# Shaping a minibinder for CheW

A tyrosine on a short helix marks this site on CheW, a chemotaxis coupling protein from Spirochaetota. Just beyond it runs a strand with both charged and hydrophobic side chains.

Target sequence: MGHNNQYLTFRLEDEQYAVSVYSVREVLEYAPITRLPQTAAYLKGVINLRGVGIPVIDLRTKFGMPEVPVTKDTSIIVLDITGREGLLIIGALADSVQEVIELEARDIEPAPRFGNNLAVEYIQGIGKKDGKFIIILNMDKILSTDDVIDISHLDTQGTQIPISESTT

Starting binder: MKLVVVVVRSKDYEVEFLVEEEYKPLFEDASVVPSKPDRVLVIFRIEGRLRISSVEYEDGEIVTVEFDLPLDGEYEVIEVEARFRRLR

Co-folded model of the target and the binder:
Amino acid sequence: MGHNNQYLTFRLEDEQYAVSVYSVREVLEYAPITRLPQTAAYLKGVINLRGVGIPVIDLRTKFGMPEVPVTKDTSIIVLDITGREGLLIIGALADSVQEVIELEARDIEPAPRFGNNLAVEYIQGIGKKDGKFIIILNMDKILSTDDVIDISHLDTQGTQIPISESTT
Amino acid sequence: MKLVVVVVRSKDYEVEFLVEEEYKPLFEDASVVPSKPDRVLVIFRIEGRLRISSVEYEDGEIVTVEFDLPLDGEYEVIEVEARFRRLR
């Protein structure tokens, strides 16, 4: 009935990416991230969103890009991720958030294969607009099983970890 | 303290925002986009950047919504009454 042909575009380095607006909850300006020990490198930490801790992933690190300094354009895209164990809310760092666009199915090509590797599971396809390619992500597949376990441990530790352990 | 009605129309929705007059330009430049069946995104353009809030709504009902937005370098809470109507 409804059409999920609208996408929020954002930039990492010189490349454009997009996610379906279906998964988008909010777009915020950068907020301080509380780092957590013993997590995957791309799991940047946690932000406080109206009293709720939201884990934030760094897509640059996930994709093997170098980290960059935060700027006034740095944004956090808060997303619903649907997994086997239900709904998970995460933030994703982006160098900037661009716009909401429509892409018809005919404007989206399947993700390419790379060598012996299958198409990366979280790449839904490649769109094109105004002569530029847009890498469309399926955020439901961005986190591995190990990542979901790590994030689940943050919730448990957050409720059980004494506050004094995190000072100084 | 003057209230004005700002109407924002997309292909999927028509939204009436009842806002204080000082916020009229901000809401006139806003967009409304469907997300999940009971959720819409309200997209603000602030200093050339997008800020997006989600709103849960019932079609045709008046709801009170709070938008927490970075205005003039500070976050402000803007409370508005809004009516979201799905277009067919």
């Amino acid at each position: 009935m409804g059409h999920n042909n609208q996408y929020l575009t954002f930039r990492l380095e010189d490349e454009q990416y997009a996610v379906s607006v279906y998964s988008v909850r909010e777009v915020l300006e950068y907020a301080p991230i509380t780092r957590l020990p013993q997590t995957a490198a791309y799991l940047k930490g946690v932000i406080n969103l109206r009293g709720v801790g939201i884990p934030v992933i760094d897509l640059r690190t996930k994709f093997g890009m170098p980290e960059v300094p935060v700027t006034k354009d740095t944004s956090i895209i808060v997303l619903d991720i649907t997994g086997r164990e239900g709904l998970l809310i995460i933030g994703a760092l982006a160098d900037s958030v661009q716009e909401v666009i429509e892409l018809e199915a005919r404007d989206i090509e399947p993700a390419p294969r790379f060598g012996n590797n299958l198409a990366v599971e979280y790449i839904q396809g490649i769109g094109k607009k105004d002569g530029k390619f847009i890498i469309i992500l399926n955020m439901d597949k961005i986190l591995s099983t190990d990542d979901v376990i790590d994030i689940s441990h943050l919730d448990t530790q957050g409720t059980q970890i004494p506050i004094s352990e995190s000072t100084t | 303290m003057k209230l004005v009605v700002v109407v924002v129309r997309s292909k999927d929705y028509e939204v009436e925002f009842l806002v204080e007059e000082e916020y009229k330009p901000l809401f006139e430049d806003a967009s409304v986009v469907p997300s999940k069946p009971d959720r819409v995104l309200v997209i603000f353009r602030i200093e050339g950047r997008l800020r997006i809030s989600s709103v849960e709504y019932e079609d045709g009902e008046i709801v009170t919504v709070e938008f927490d937005l970075p205005l003039d370098g500070e976050y402000e809470v803007i409370e508005v009454e809004a009516r979201f109507r799905r277009l067919r």

All structures and effects on binding here were computed from predicted interfaces, and none was measured. Mutations always refer to the binder, and target residues are labelled as CheW's.

## The Arg25–Glu29 strand of CheW and its flanks

The first variant was Lys36→Met/Arg39→Leu/Arg51→Lys/Tyr75→Met. Binder Lys36 and Arg39 had formed salt bridges with CheW Asp80, while Arg51 and Tyr75 engaged CheW Glu29. Predicted affinity fell sharply relative to the starting design. No reliable complex emerged, plausibly because polar anchors were disturbed on both flanks.

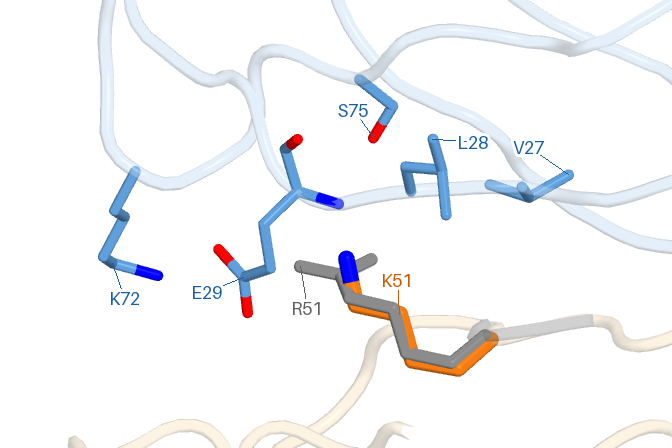
Arg51→Lys near CheW Leu28 and Glu29, with the old side chain gray, the new one orange and target residues blue. These views use one predicted model apiece and draw its polar contacts as dashes; only those that persist from model to model count as bonds in the text.

Next came Ile43→Phe/Phe44→Leu/Arg51→Tyr/Ile52→Leu. Ile43 had touched CheW Val100, Arg51 its Glu29, and Ile52 its Leu8 and Val27; Phe44 had no steady partner. As far as predicted binding went, this was very detrimental. The binder could not be placed with confidence, so crowding and lost charge pairing remained guesses.

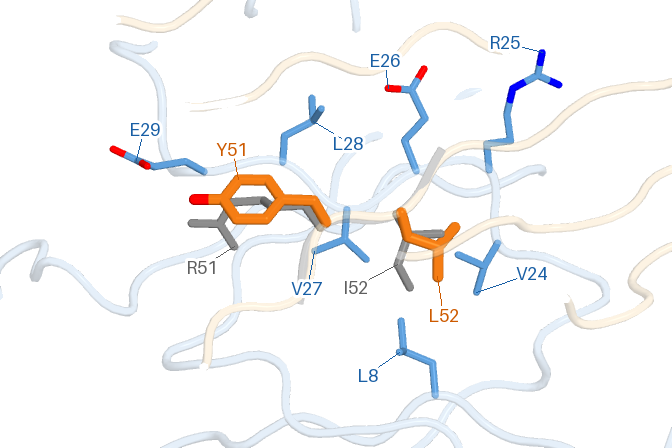
Ile52→Leu and Arg51→Tyr beside CheW Leu8, Val27 and Glu29.

In Ser35→Phe/Leu41→Val/Ile52→Val/Tyr75→His, the serine had hydrogen-bonded to the backbone of CheW Val21 and Tyr22. The others had touched CheW Val21/Val24, Leu8/Val27 and Glu29, respectively. This variant was one to drop, predicted to bind far worse. Its placement was uncertain, though phenylalanine cannot supply serine's hydroxyl bonds.

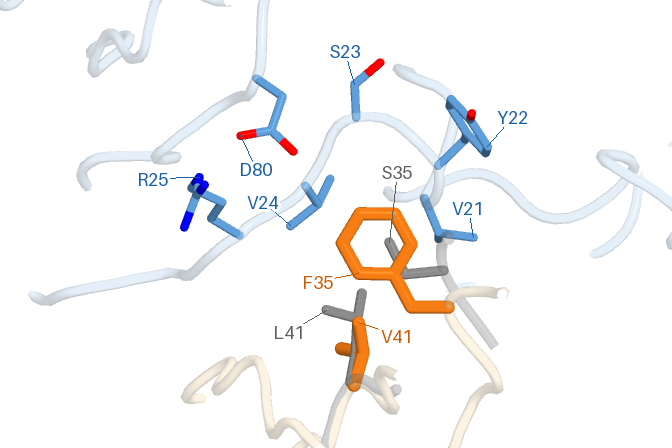
Ser35→Phe and Leu41→Val overlaid on the earlier complex, near CheW Val21, Tyr22 and Val24.

Pro37→Val/Arg39→Lys/Leu50→Val/Tyr75→Arg replaced residues that had grazed CheW Tyr22, bridged to its Asp80, covered its Val97–Glu99 and bonded to its Glu29, respectively. The binder ended up binding much worse in the prediction. Lys39 lost the salt bridge and backbone bonds, Val50 retained only CheW Val97, and Arg75 found no lasting partner. Even conservative swaps apparently cost reach.

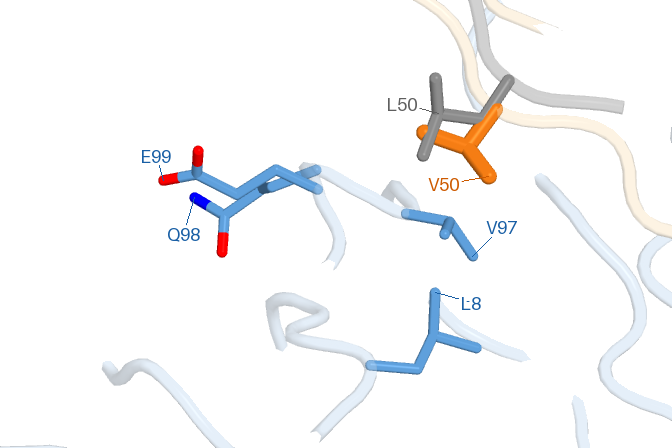
Leu50→Val beside CheW Leu8 and Val97–Glu99.

## Around CheW Val27 and Arg50

Ile52→Ala/Glu66→Ile/Asp68→Thr/Pro70→Lys followed. Ile52 had contacted CheW Leu8 and Val27 and Pro70 its Glu29, while neither acid had a steady partner. The variant behaved as an improved binder in the prediction and became the running best.

Ala52 kept the backbone pairing with CheW Val27, and binder Leu50 now reached CheW Leu8. Ile66 and Thr68 engaged CheW Arg50, the threonine through a hydrogen bond, and Lys70 bonded to the backbone of CheW Tyr30. Alanine may have let the strands settle together while the other mutations widened the interface, but none was tested alone.

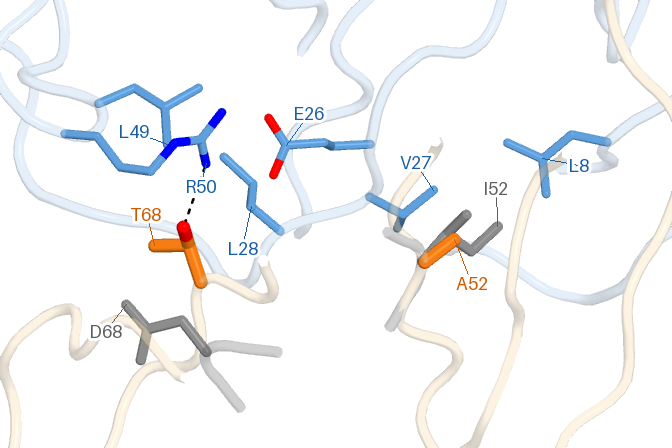
Ile52→Ala and Asp68→Thr near CheW Val27, Leu28 and Arg50.

In Leu50→Pro/Ser53→Arg/Thr68→Ala/Tyr75→Arg, Leu50 had covered the hydrophobic patch around CheW Leu8, and Ser53 had brushed its Arg25 and Glu26. Thr68 had bonded to CheW Arg50, and Tyr75 to its Glu29 backbone. Predicted affinity decreased relative to the running best. Arg53 reached CheW Glu26 and Arg50, but Pro50 lost CheW Leu8 and Val27, and positions 68 and 75 disengaged. Those losses probably outweighed any gain.

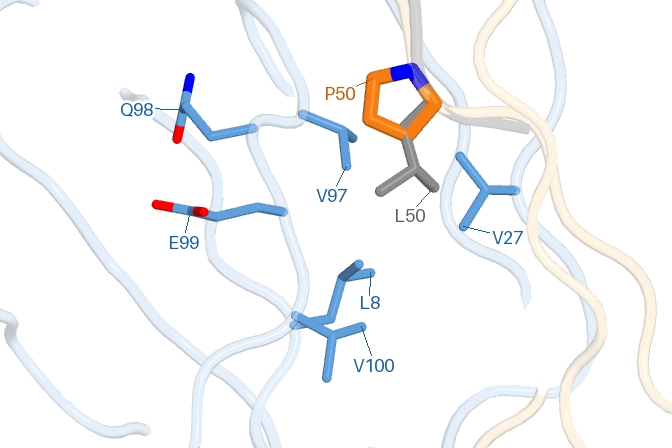
Leu50→Pro beside CheW Leu8, Val27 and Val97.

Leu41→His/Arg49→Leu/Leu50→Glu/Ala52→His altered hydrophobic contacts around CheW Val21, Leu8 and Val27, along with Arg49's salt bridge to CheW Asp73. For predicted binding, it was severely detrimental. No dependable arrangement was found; pressing polar groups against hydrophobic surface was a likely cost.

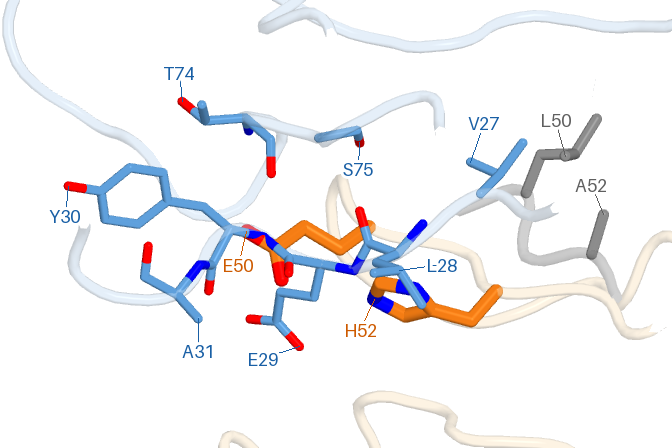
Leu50→Glu and Ala52→His overlaid on the earlier complex, near CheW Val27–Glu29.

Then came Arg49→Lys/Ser53→Arg/Ser54→Ala/Val77→Asp. Arg49 had engaged CheW Lys72 and Asp73, Ser53 had brushed its Glu26, Ser54 had paired with its Arg25, and Val77 had touched its Arg50. This was a keeper, predicted to bind better, and it became the running best.

Lys49 preserved the salt bridge, apparently with less charge crowding near CheW Lys72. Ala54 kept the backbone pairing, Arg53 lay against CheW Glu26 and Arg50, and Asp77 only skimmed that arginine. Arg53 had also appeared in the previous, weaker proline variant, so the gain could not be assigned to it.

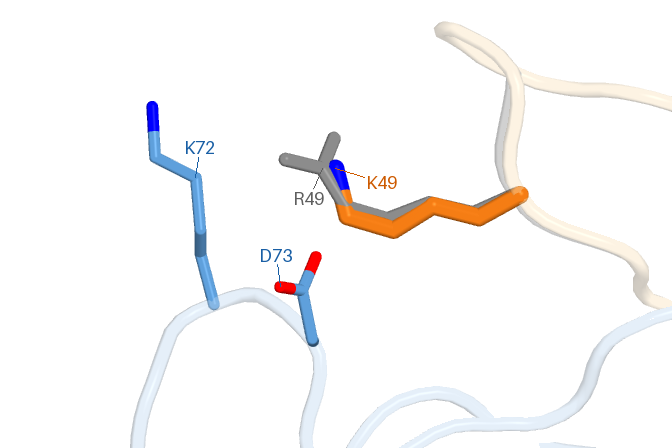
Arg49→Lys beside CheW Lys72 and Asp73.

Lys11→Asn/Arg51→Leu/Ala52→Gly/Ala54→Arg changed the partners of CheW Glu102 and Ser75, plus the alanines paired with its Val27 and Arg25. The binder ended up far weaker in the prediction, with no trustworthy docking. Glycine may have loosened the strand, and Arg54 may have repelled CheW Arg25.

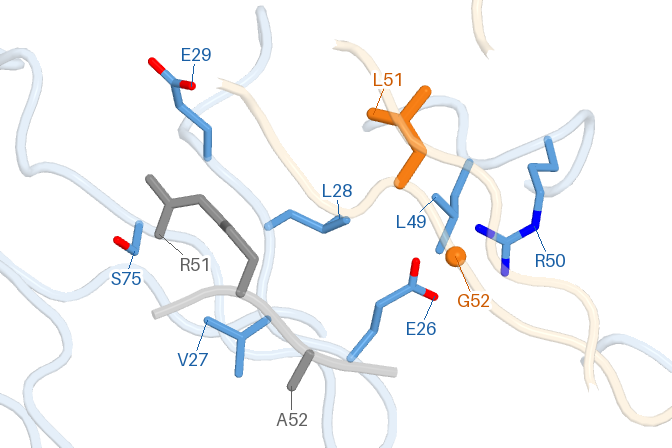
Arg51→Leu and Ala52→Gly overlaid on the earlier complex, along CheW Glu26–Glu29.

## CheW Val21 and the surrounding polar contacts

In Lys11→Arg/Ser35→Asp/Leu41→Ile/Lys49→Met, the lysines had bridged to CheW Glu102 and Asp73, while Ser35 and Leu41 met its Val21. The variant behaved as a badly compromised binder in the prediction. Both bridges vanished, as did binder Lys36's to CheW Asp80. Asp35 lost the backbone bond and Ile41 barely reached the target, suggesting a general loosening.

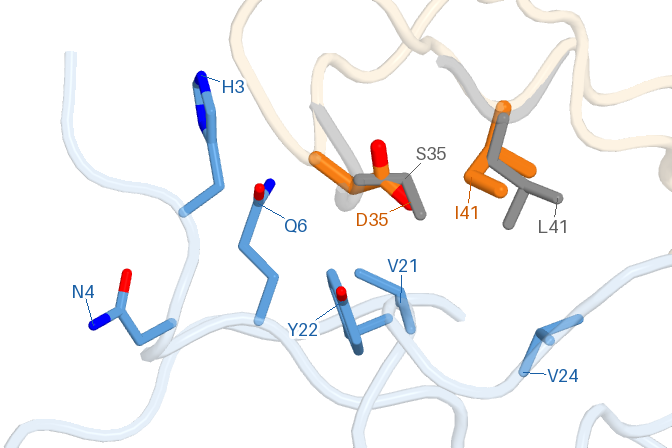
Ser35→Asp and Leu41→Ile near CheW Val21, Tyr22 and Val24.

Ser35→Tyr/Ile43→Trp/Ala52→Met/Arg53→Phe replaced residues touching CheW Val21, Val100, Val27 and Glu26/Arg50, respectively. Computed affinity dropped steeply relative to the running best. No credible complex formed, perhaps because the added bulk held the strands apart.

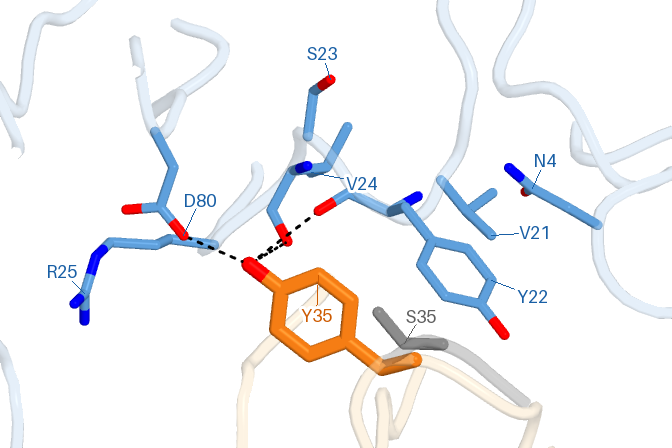
Ser35→Tyr near CheW Val21 and Tyr22.

In Lys11→Arg/Arg53→Tyr/Ala54→Asn/Ile66→Val, Lys11 had bridged to CheW Glu102, Ala54 had paired with its Arg25, and Arg53 and Ile66 had flanked its Arg50. As far as predicted binding went, the set was detrimental. Arg11 kept the bridge this time, and Asn54 added a bond to the CheW Val24 backbone. However, Tyr53 and Val66 both left CheW Arg50, and binder Ser35 and Arg39 lost their bonds to the target backbone, probably a poor trade.

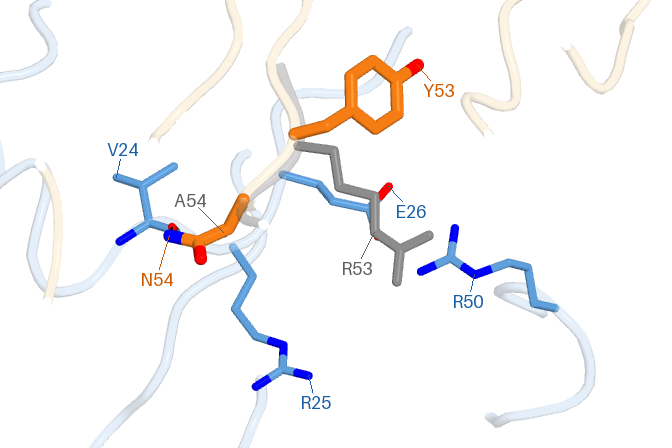
Arg53→Tyr and Ala54→Asn near CheW Val24–Glu26 and Arg50.

Ser35→Thr/Arg45→Gln/Thr68→Pro/Lys70→Arg changed residues bonded to CheW Val21, Gln98, Arg50 and Glu29, respectively. It was a drop, expected to bind worse. Gln45 kept its backbone bond, but the other positions were left with nonpolar contact alone, and binder Lys11 lost CheW Glu102. Touching the target seemingly did not replace bonding to it.

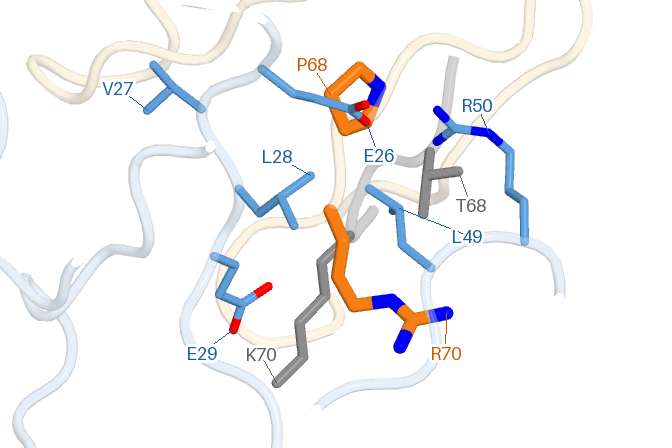
Thr68→Pro and Lys70→Arg near CheW Glu26, Leu28, Glu29 and Arg50.

As for Arg45→His/Lys49→Tyr/Ala54→Gly/Thr68→Tyr, the old residues had engaged CheW Gln98, Asp73, Arg25 and Arg50, respectively. The binder ended up with much poorer predicted binding. Its position was unresolved, leaving no contacts to explain the result.

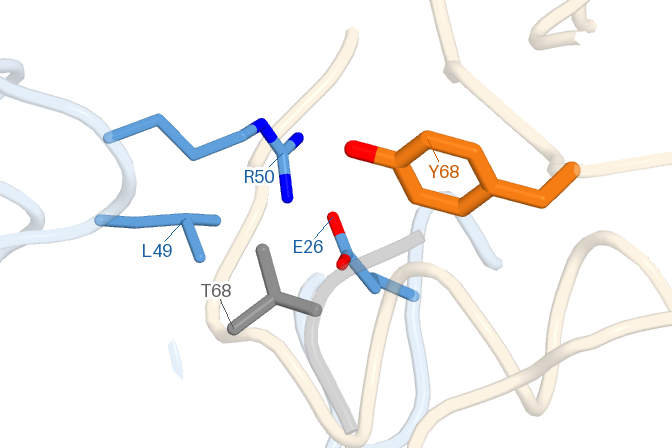
Thr68→Tyr overlaid on the earlier complex, near CheW Glu26, Leu49 and Arg50.

## CheW Tyr22 and Asp80

In Lys36→Thr/Arg39→Leu/Lys49→Phe/Tyr75→Glu, the basic residues had bridged to CheW Asp80 and Asp73, and Tyr75 had met its Tyr30 and Ala31. The variant behaved as a weaker binder in the prediction. Thr36 and Phe49 stayed in contact without salt bridges, while Leu39 and Glu75 disengaged. A new bridge from binder Arg53 to CheW Glu26 apparently could not compensate.

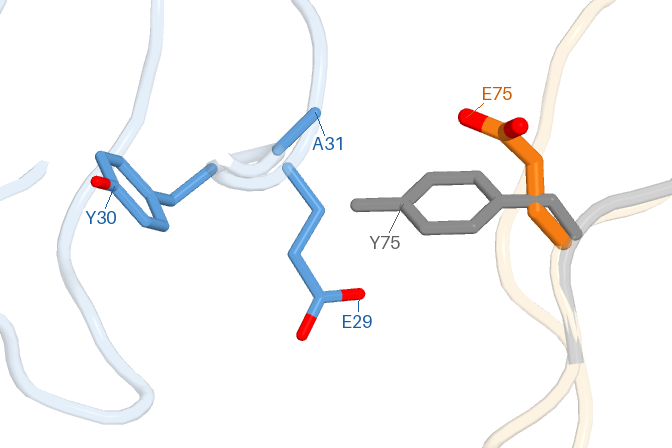
Tyr75→Glu near CheW Glu29, Tyr30 and Ala31.

Lys36→Asp/Arg53→Tyr/Ala54→Ser/Thr68→Val altered partners of CheW Asp80, Glu26, Arg25 and Arg50, respectively. Predicted affinity was far below that of the running best. Ser54 stayed paired, but the binder shifted, and Tyr53 and Val68 met the target's tail around Ser164 instead of its Arg50. Placing an acid near CheW Asp80 probably hurt too.

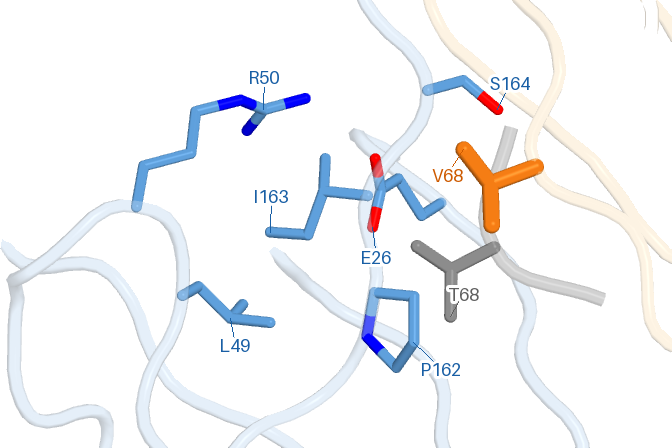
Thr68→Val with CheW Arg50 and Pro162–Ser164.

In Val33→Ile/Lys36→Leu/Arg39→Lys/Arg53→Ile, Val33 had grazed CheW Gln6 and Val21, Lys36 and Arg39 had shared its Asp80, and Arg53 had touched its Glu26 and Arg50. For predicted binding, this was strongly detrimental. The binder shifted, with Ile33 still marginal, Leu36 on CheW Tyr22 and Ile53 on its Glu26. Lys39 bridged to CheW Asp80 but made no backbone bonds, suggesting that arginine offered more than charge.

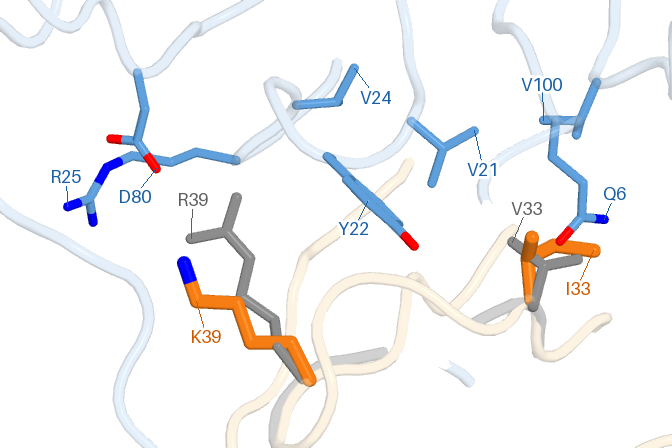
Arg39→Lys and Val33→Ile near CheW Val21, Tyr22, Val24 and Asp80.

## What CheW wants from a binder

The best design combined Ile52→Ala/Glu66→Ile/Asp68→Thr/Pro70→Lys with Arg49→Lys/Ser53→Arg/Ser54→Ala/Val77→Asp. It had a confidently modelled interface and was predicted to bind far better than the start.

Final binder: MKLVVVVVRSKDYEVEFLVEEEYKPLFEDASVVPSKPDRVLVIFRIEGKLRARAVEYEDGEIVTVIFTLKLDGEYEDIEVEARFRRLR

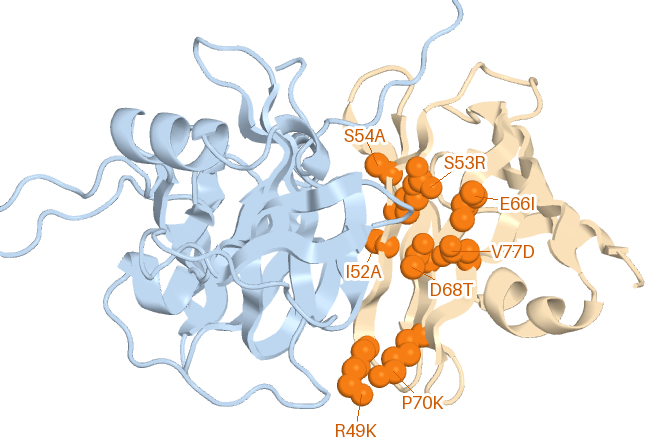
The final complex, with CheW pale blue, the binder pale orange and side chains differing from the start as orange spheres.

Because mutations came in groups, preferences at single positions remained inferences. The predictions favored a strand paired with CheW Arg25 and Val27, carrying alanine at binder positions 54 and 52. Beside it, they favored hydrophobic Leu50, Leu41 and Ile43 over the target's Leu8, valine 21/24 patch and Val100, respectively.

Around that core, they favored basic side chains: Lys36 and Arg39 for CheW Asp80, Lys49 for its Asp73, Lys70 for its Glu29 and Lys11 for its Glu102. Ser35, Arg39, Arg45 and Tyr75 supplied hydrogen bonds to the target backbone. Arg51 lay along CheW Leu28 and Glu29, while Arg53, Ile66 and the hydroxyl of Thr68 surrounded CheW Arg50.

The predictions argued against bulk at binder positions 35 and 52, glycine in the pairing strand, shorter or charged replacements for Leu50, and giving up Arg39, Tyr75 or the rim salt bridges.